Mutating a minibinder against a DUF4440 domain-containing protein

The target was a DUF4440 domain-containing protein from Longimonas.

Target sequence: MVPCHVHLRNNRFQSNIPSMRNRTHQAAWMLLLLILATGAAPSTTRAQDSSEAVEAVRNAEEEMRQAIVEGDLQTLEQLWQPDFIVNAPRNVVVPNRQAVLEVFQAGIASYSHYAQTRDTIRVQGNRAVVMGSESVRPDGNEAPHAGQTVHRRYTHVWEATDEGWRLAVRHAHIAQVEMD

Starting minibinder sequence: MKYEDMTPEEKALHGRLLAFLYENHRQYAALYGPDDPDTQRFQEYLDDPDVSNDELISLLSEFYQV

Every structure and binding outcome here came from computation rather than experiment.

The first variant, Tyr64→Ile in the binder's C-terminal loop, was expected to reduce affinity. The tyrosine had covered a hydrophobic patch formed by target Val92, Val94, Val103 and Ile108, whereas isoleucine reached only Val103 and Ile108. Isoleucine is amply hydrophobic, so what it lacked was probably the length and breadth of the ring. The starting sequence remained the working design.

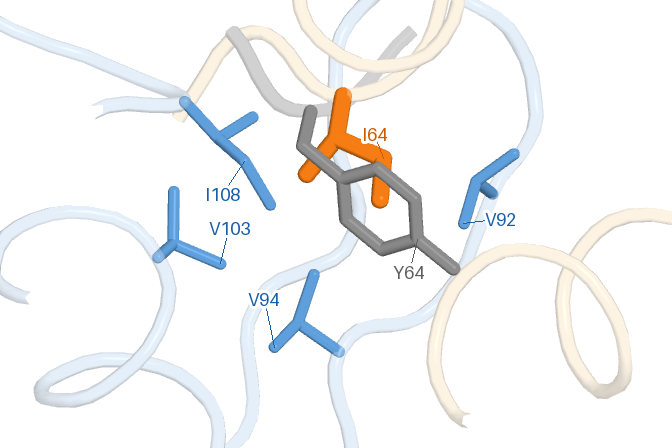
Tyr64→Ile, with the old side chain in gray, the new one in orange, and target Val92, Val94, Val103 and Ile108 in blue. These views use one predicted model apiece and draw its polar contacts as dashes; only those that persist from model to model count as bonds in the text.

Ser61→Asp, in helix 3 of the binder, was expected to reduce affinity sharply. The serine had only grazed target Ile108, Ala143 and Pro144. With aspartate the binder could not be placed reliably, leaving no new contacts to compare. A carboxylate is costly to strip of water, and these nonpolar neighbors may have offered it nothing in return. Serine stayed.

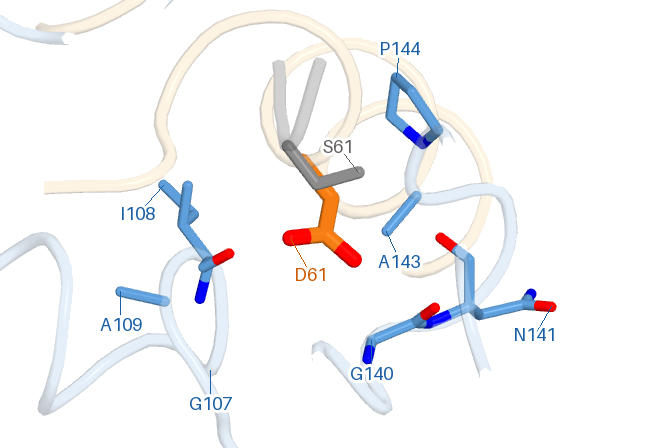
Ser61→Asp, shown with target residues including Ile108, Ala143 and Pro144.

A large drop in affinity was predicted for Phe63→Leu, at the end of the same helix. The phenylalanine had rested against target Arg90, but leucine made only glancing contact with Arg90 and Val92. Binder Gln65 moved against Arg90, while binder Tyr28 lost its hydrogen bond to the Arg90 backbone and its contact with target Asn91, and binder Gln27 lost its packing against target Val93. An aromatic face is a good partner for arginine, and removing it seems to have unsettled helix 1 as well. The mutation was dropped.

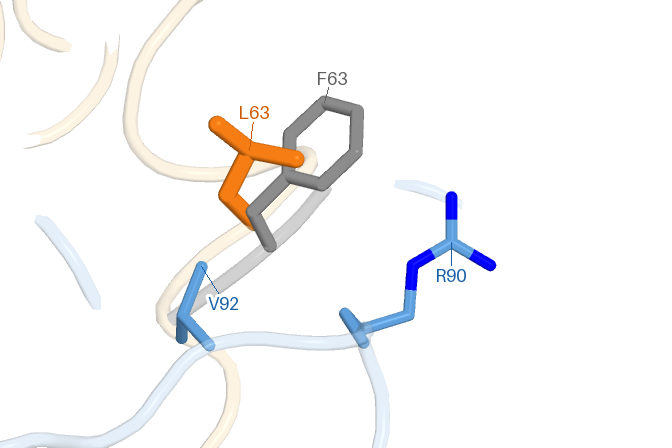
Phe63→Leu beside target Arg90 and Val92.

In helix 1 of the binder, Leu31→Ile was expected to leave affinity about the same. The leucine had just brushed target Asn91, and isoleucine made no consistent contact, although binder Ser61 settled against target Ile108. A side chain at the rim presumably had little to lose from a change in branching. The working design kept leucine.

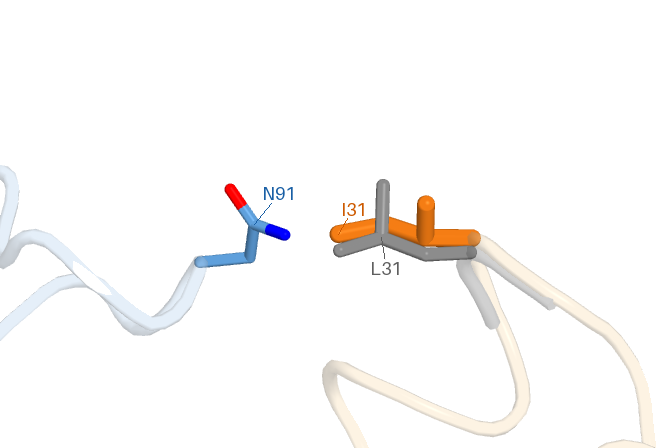
Leu31→Ile near target Asn91.

Val66→Arg changed the binder's C-terminal residue and was expected to reduce affinity greatly. The valine had nestled among target Val86, Val103 and Phe104, with its backbone hydrogen-bonded to target Tyr111 and Arg152. Arginine lay instead against target Pro138 and His145, bonding to the His145 backbone, and the binder's pose shifted. Binder Gln65 found new partners in target Ala109, Ser110 and Tyr111, but these did not compensate. The hydrophobic pocket probably could not accommodate a long, charged side chain, so the backbone anchoring was lost along with the packing. Valine was retained.

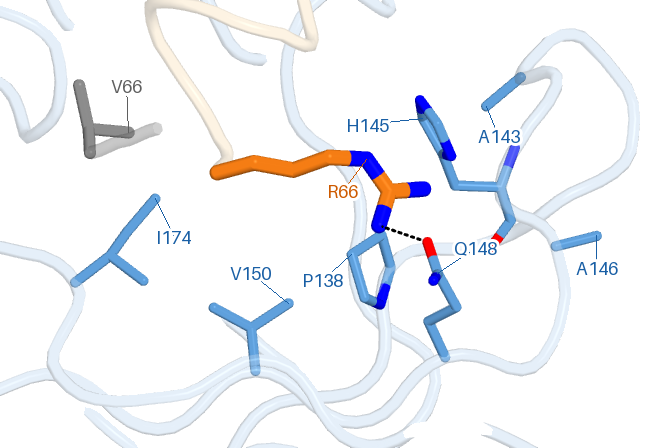
Val66→Arg, with the old binder laid onto the new pose, near target residues including Pro138 and His145.

With Phe63→His in helix 3, the binder's affinity was expected to fall steeply. Histidine only skimmed target Arg90 and Val92, and binder Gln27 and Tyr28 lost the same contacts as in the leucine variant. Binder Gln65 again met Arg90, and binder Ser61 gained a hydrogen bond to the backbone of target Ile108. Since neither an aliphatic side chain nor a smaller, polar ring could stand in, the position appeared to need phenylalanine's combination of size, flatness and hydrophobicity. The working design was unchanged.

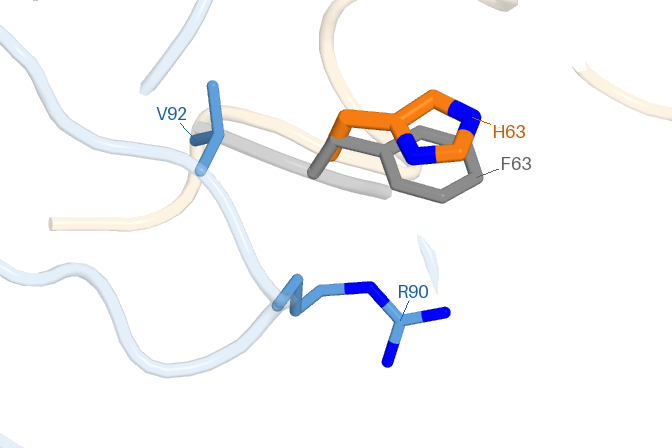
Phe63→His with target Arg90 and Val92.

Phe20→Leu, in the binder's first helix, was expected to enhance affinity. The phenylalanine had contacted target Glu102, Val103 and Ile108, while leucine sat against Ala99 and Glu102 on the target helix. Further along, binder Glu23 reached target Pro95, and binder Tyr28 exchanged its hydrogen bond to the target Arg90 backbone for bonds to the backbone and side chain of target Asn91. Packing was lost between binder Leu13 and target Ala106, and between binder Tyr64 and target Ile108. The smaller side chain may have let helix 1 settle into a position with better hydrogen bonding, outweighing those losses. Leu20 entered the working design.

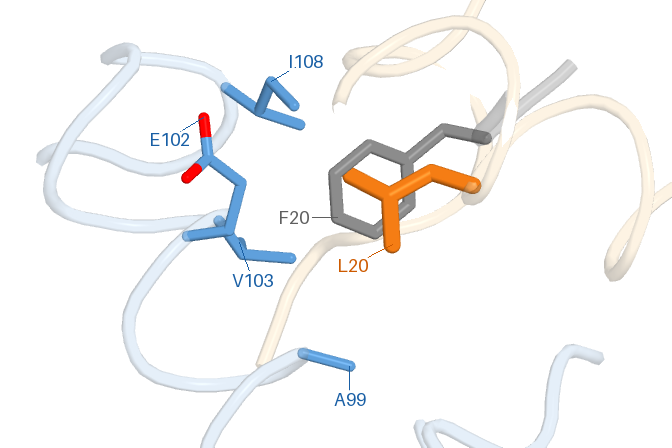
Phe20→Leu among target Ala99, Glu102, Val103 and Ile108.

On that background, Asn24→Ala, a turn further along the binder helix, was also expected to enhance affinity. Both side chains made only light contact with target Val92. Elsewhere, binder Ser61 traded a hydrogen bond to the target Ile108 backbone for packing against that residue. These contacts did not readily explain the gain. Alanine favors helices more than asparagine does, and it may also have helped by removing a polar amide from beside a valine. The working design now carried Leu20 and Ala24.

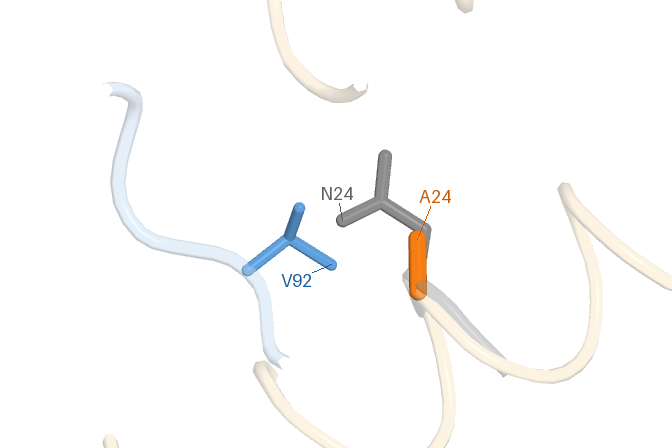
Asn24→Ala next to target Val92.

Little change in affinity was expected from Leu13→Ala, earlier in the binder's first helix. By now the leucine lay only loosely against target Glu102 and Ala106, and alanine had no lasting contact at all. Binder Ser61 switched back from packing against target Ile108 to bonding with its backbone. The bulk of Leu13 seemed dispensable for the interface, but removing it brought no advantage, and it stayed.

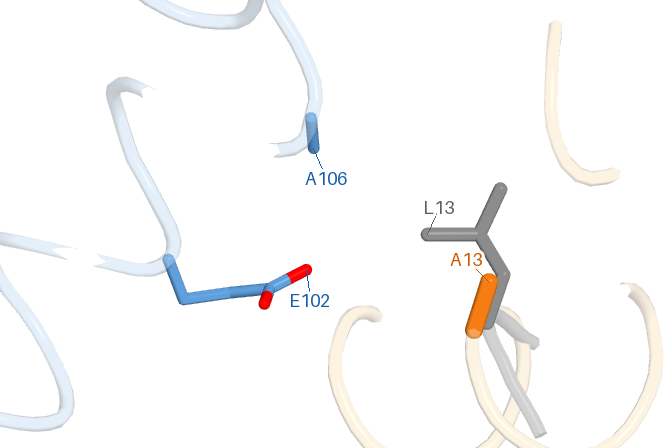
Leu13→Ala near target Glu102 and Ala106.

Val66→Asn, at the binder's C-terminus, was expected to reduce affinity severely. Valine had still occupied the pocket of target Val86, Val103 and Phe104, whereas the asparagine variant gave no dependable model of the complex. Asparagine is close to valine in size, so together with the arginine result this suggested that the pocket disfavored polar side chains, short or long. The variant was set aside.

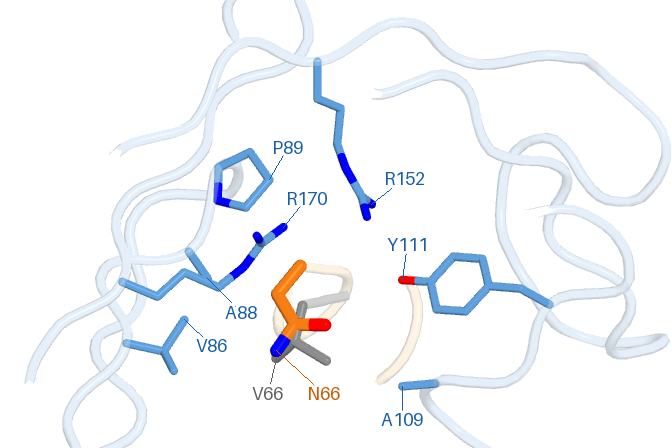
Val66→Asn with target residues including Val86, Tyr111 and Arg152.

For Leu20→Trp in the binder's first helix, the prediction was a large reduction in affinity. Tryptophan kept leucine's contacts with target Ala99 and Glu102 and added Val94, Val103 and Ile108. Binder Tyr28 and Phe63 also gained packing against target Val92 and Arg90, respectively. However, binder Glu23 left target Pro95, and Tyr28 gave up its hydrogen bonds to target Asn91 and returned to the Arg90 backbone, much as with phenylalanine at position 20. A bulky ring here probably propped helix 1 out of its more favorable position, despite touching more of the target itself. Leu20 was kept.

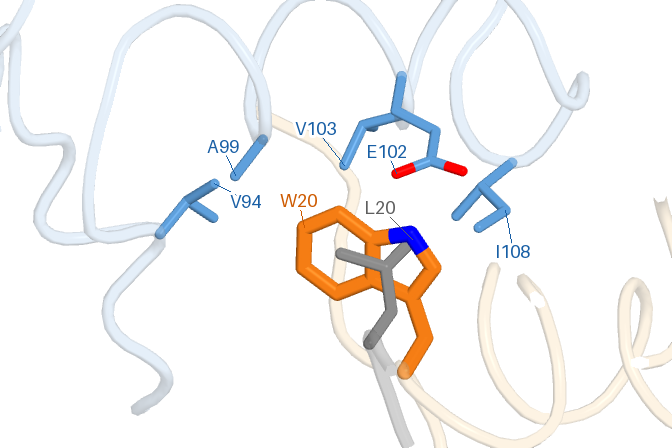
Leu20→Trp among target Val94, Ala99, Glu102, Val103 and Ile108.

Ser58→Thr, in the binder's third helix, was expected to have no appreciable effect on affinity. Either residue lay against target Glu142, and no other contacts changed. The added methyl group was apparently tolerated without finding a new partner, so serine remained.

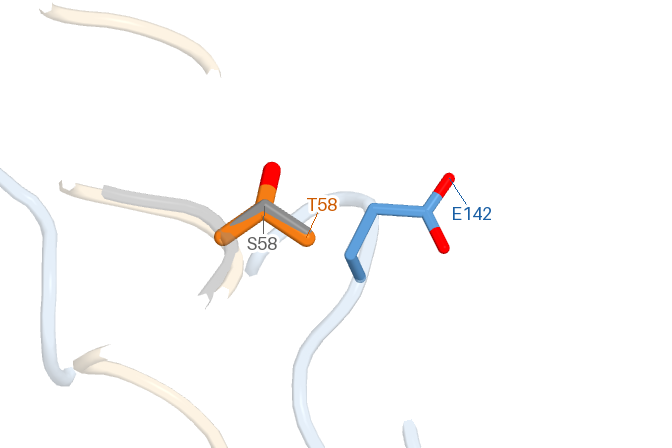
Ser58→Thr beside target Glu142.

Affinity was likewise expected to hold steady with Ser61→Ala, a turn along that helix. Alanine preserved the contact with target Ile108 but lost the serine's hydrogen bond to the backbone of target Glu142. That bond therefore seemed to contribute little overall. Set beside the aspartate variant, this suggested that being small and uncharged mattered more here than having a hydroxyl. The mutation was not carried forward.

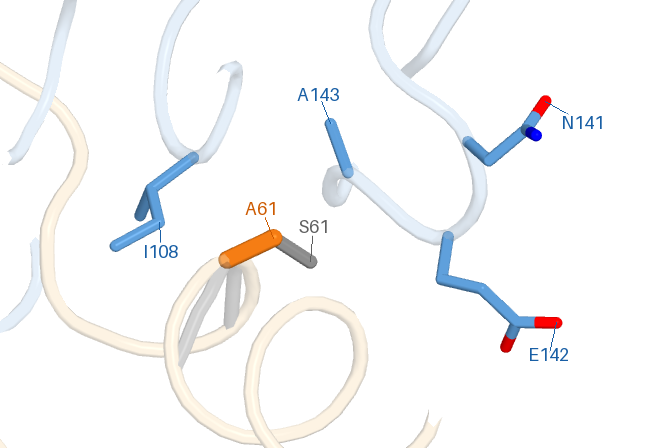
Ser61→Ala with target Ile108, Asn141, Glu142 and Ala143.

Glu23→Lys reversed a charge on the binder's first helix and was expected to reduce affinity substantially. Lysine touched target Pro95 as glutamate had, but binder Tyr28 lost its hydrogen bond to the side chain of target Asn91. So small a change in contacts hardly accounted for the size of the effect, and altered electrostatics may have contributed. Glutamate stayed in the working design.

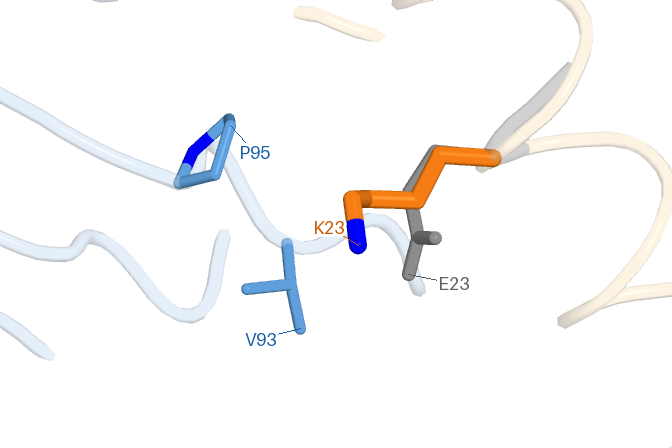
Glu23→Lys, with the old binder laid onto the new pose, near target Val93 and Pro95.

A marked loss of affinity was expected from Gln27→Phe, on the next turn of that helix. The glutamine had lain against target Val93 and hydrogen-bonded to its backbone. Phenylalanine contacted target Val92 and Val93 but could not supply that bond. Binder Leu17 also parted from target Ile108, and binder Leu20 from target Ala99 and Glu102. New hydrogen bonds from binder Tyr28 and Ser61 to the target backbone, and contact between binder Leu31 and target Asn91, did not make up the difference. The target strand probably needed a polar partner here, and the ring may have levered the helix away. Glutamine was retained.

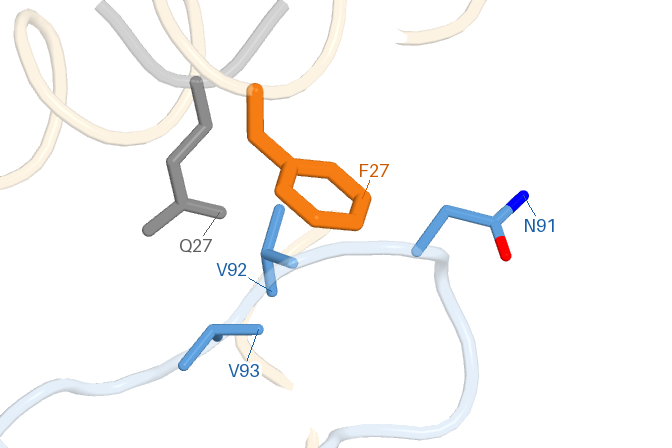
Gln27→Phe against target Asn91, Val92 and Val93.

The best design overall thus combined Phe20→Leu and Asn24→Ala. Its interface was modelled with confidence, and its expected affinity was far higher than that of the starting binder.

Final minibinder sequence: MKYEDMTPEEKALHGRLLALLYEAHRQYAALYGPDDPDTQRFQEYLDDPDVSNDELISLLSEFYQV

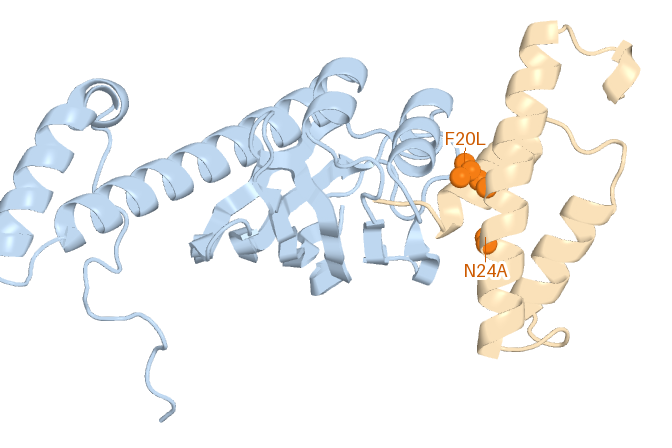
The final complex, with the target in pale blue, the binder in pale orange and the mutated side chains, Leu20 and Ala24, as orange spheres.

Taken together, the predictions favored a binder that held this target through its C-terminal loop and first helix. In the loop, they favored a compact hydrophobic residue at position 66 for the pocket of target Val86, Val103 and Phe104, with its backbone bonded to target Tyr111 and Arg152, and a broad ring at 64 across target Val92, Val94 and Val103. Just before the loop, they preferred a small, uncharged residue at 61 and phenylalanine at 63, although that ring's contact with target Arg90 did not persist in the final model.

On helix 1 of the binder, they favored a medium aliphatic side chain at 20, glutamate at 23, alanine at 24 and glutamine at 27 to bond with the target Val93 backbone. Binder Arg16 formed a salt bridge with target Glu102, binder Leu17 and Leu60 met target Ile108, and binder Tyr28 and Tyr32 bonded to target Asn91, though none of these was mutated. Binder positions 13, 31 and 58 tolerated the changes tried. The predictions argued against polar or charged residues at 66, smaller side chains at 63 or 64, aspartate at 61, lysine at 23, and aromatic bulk at 20 or 27.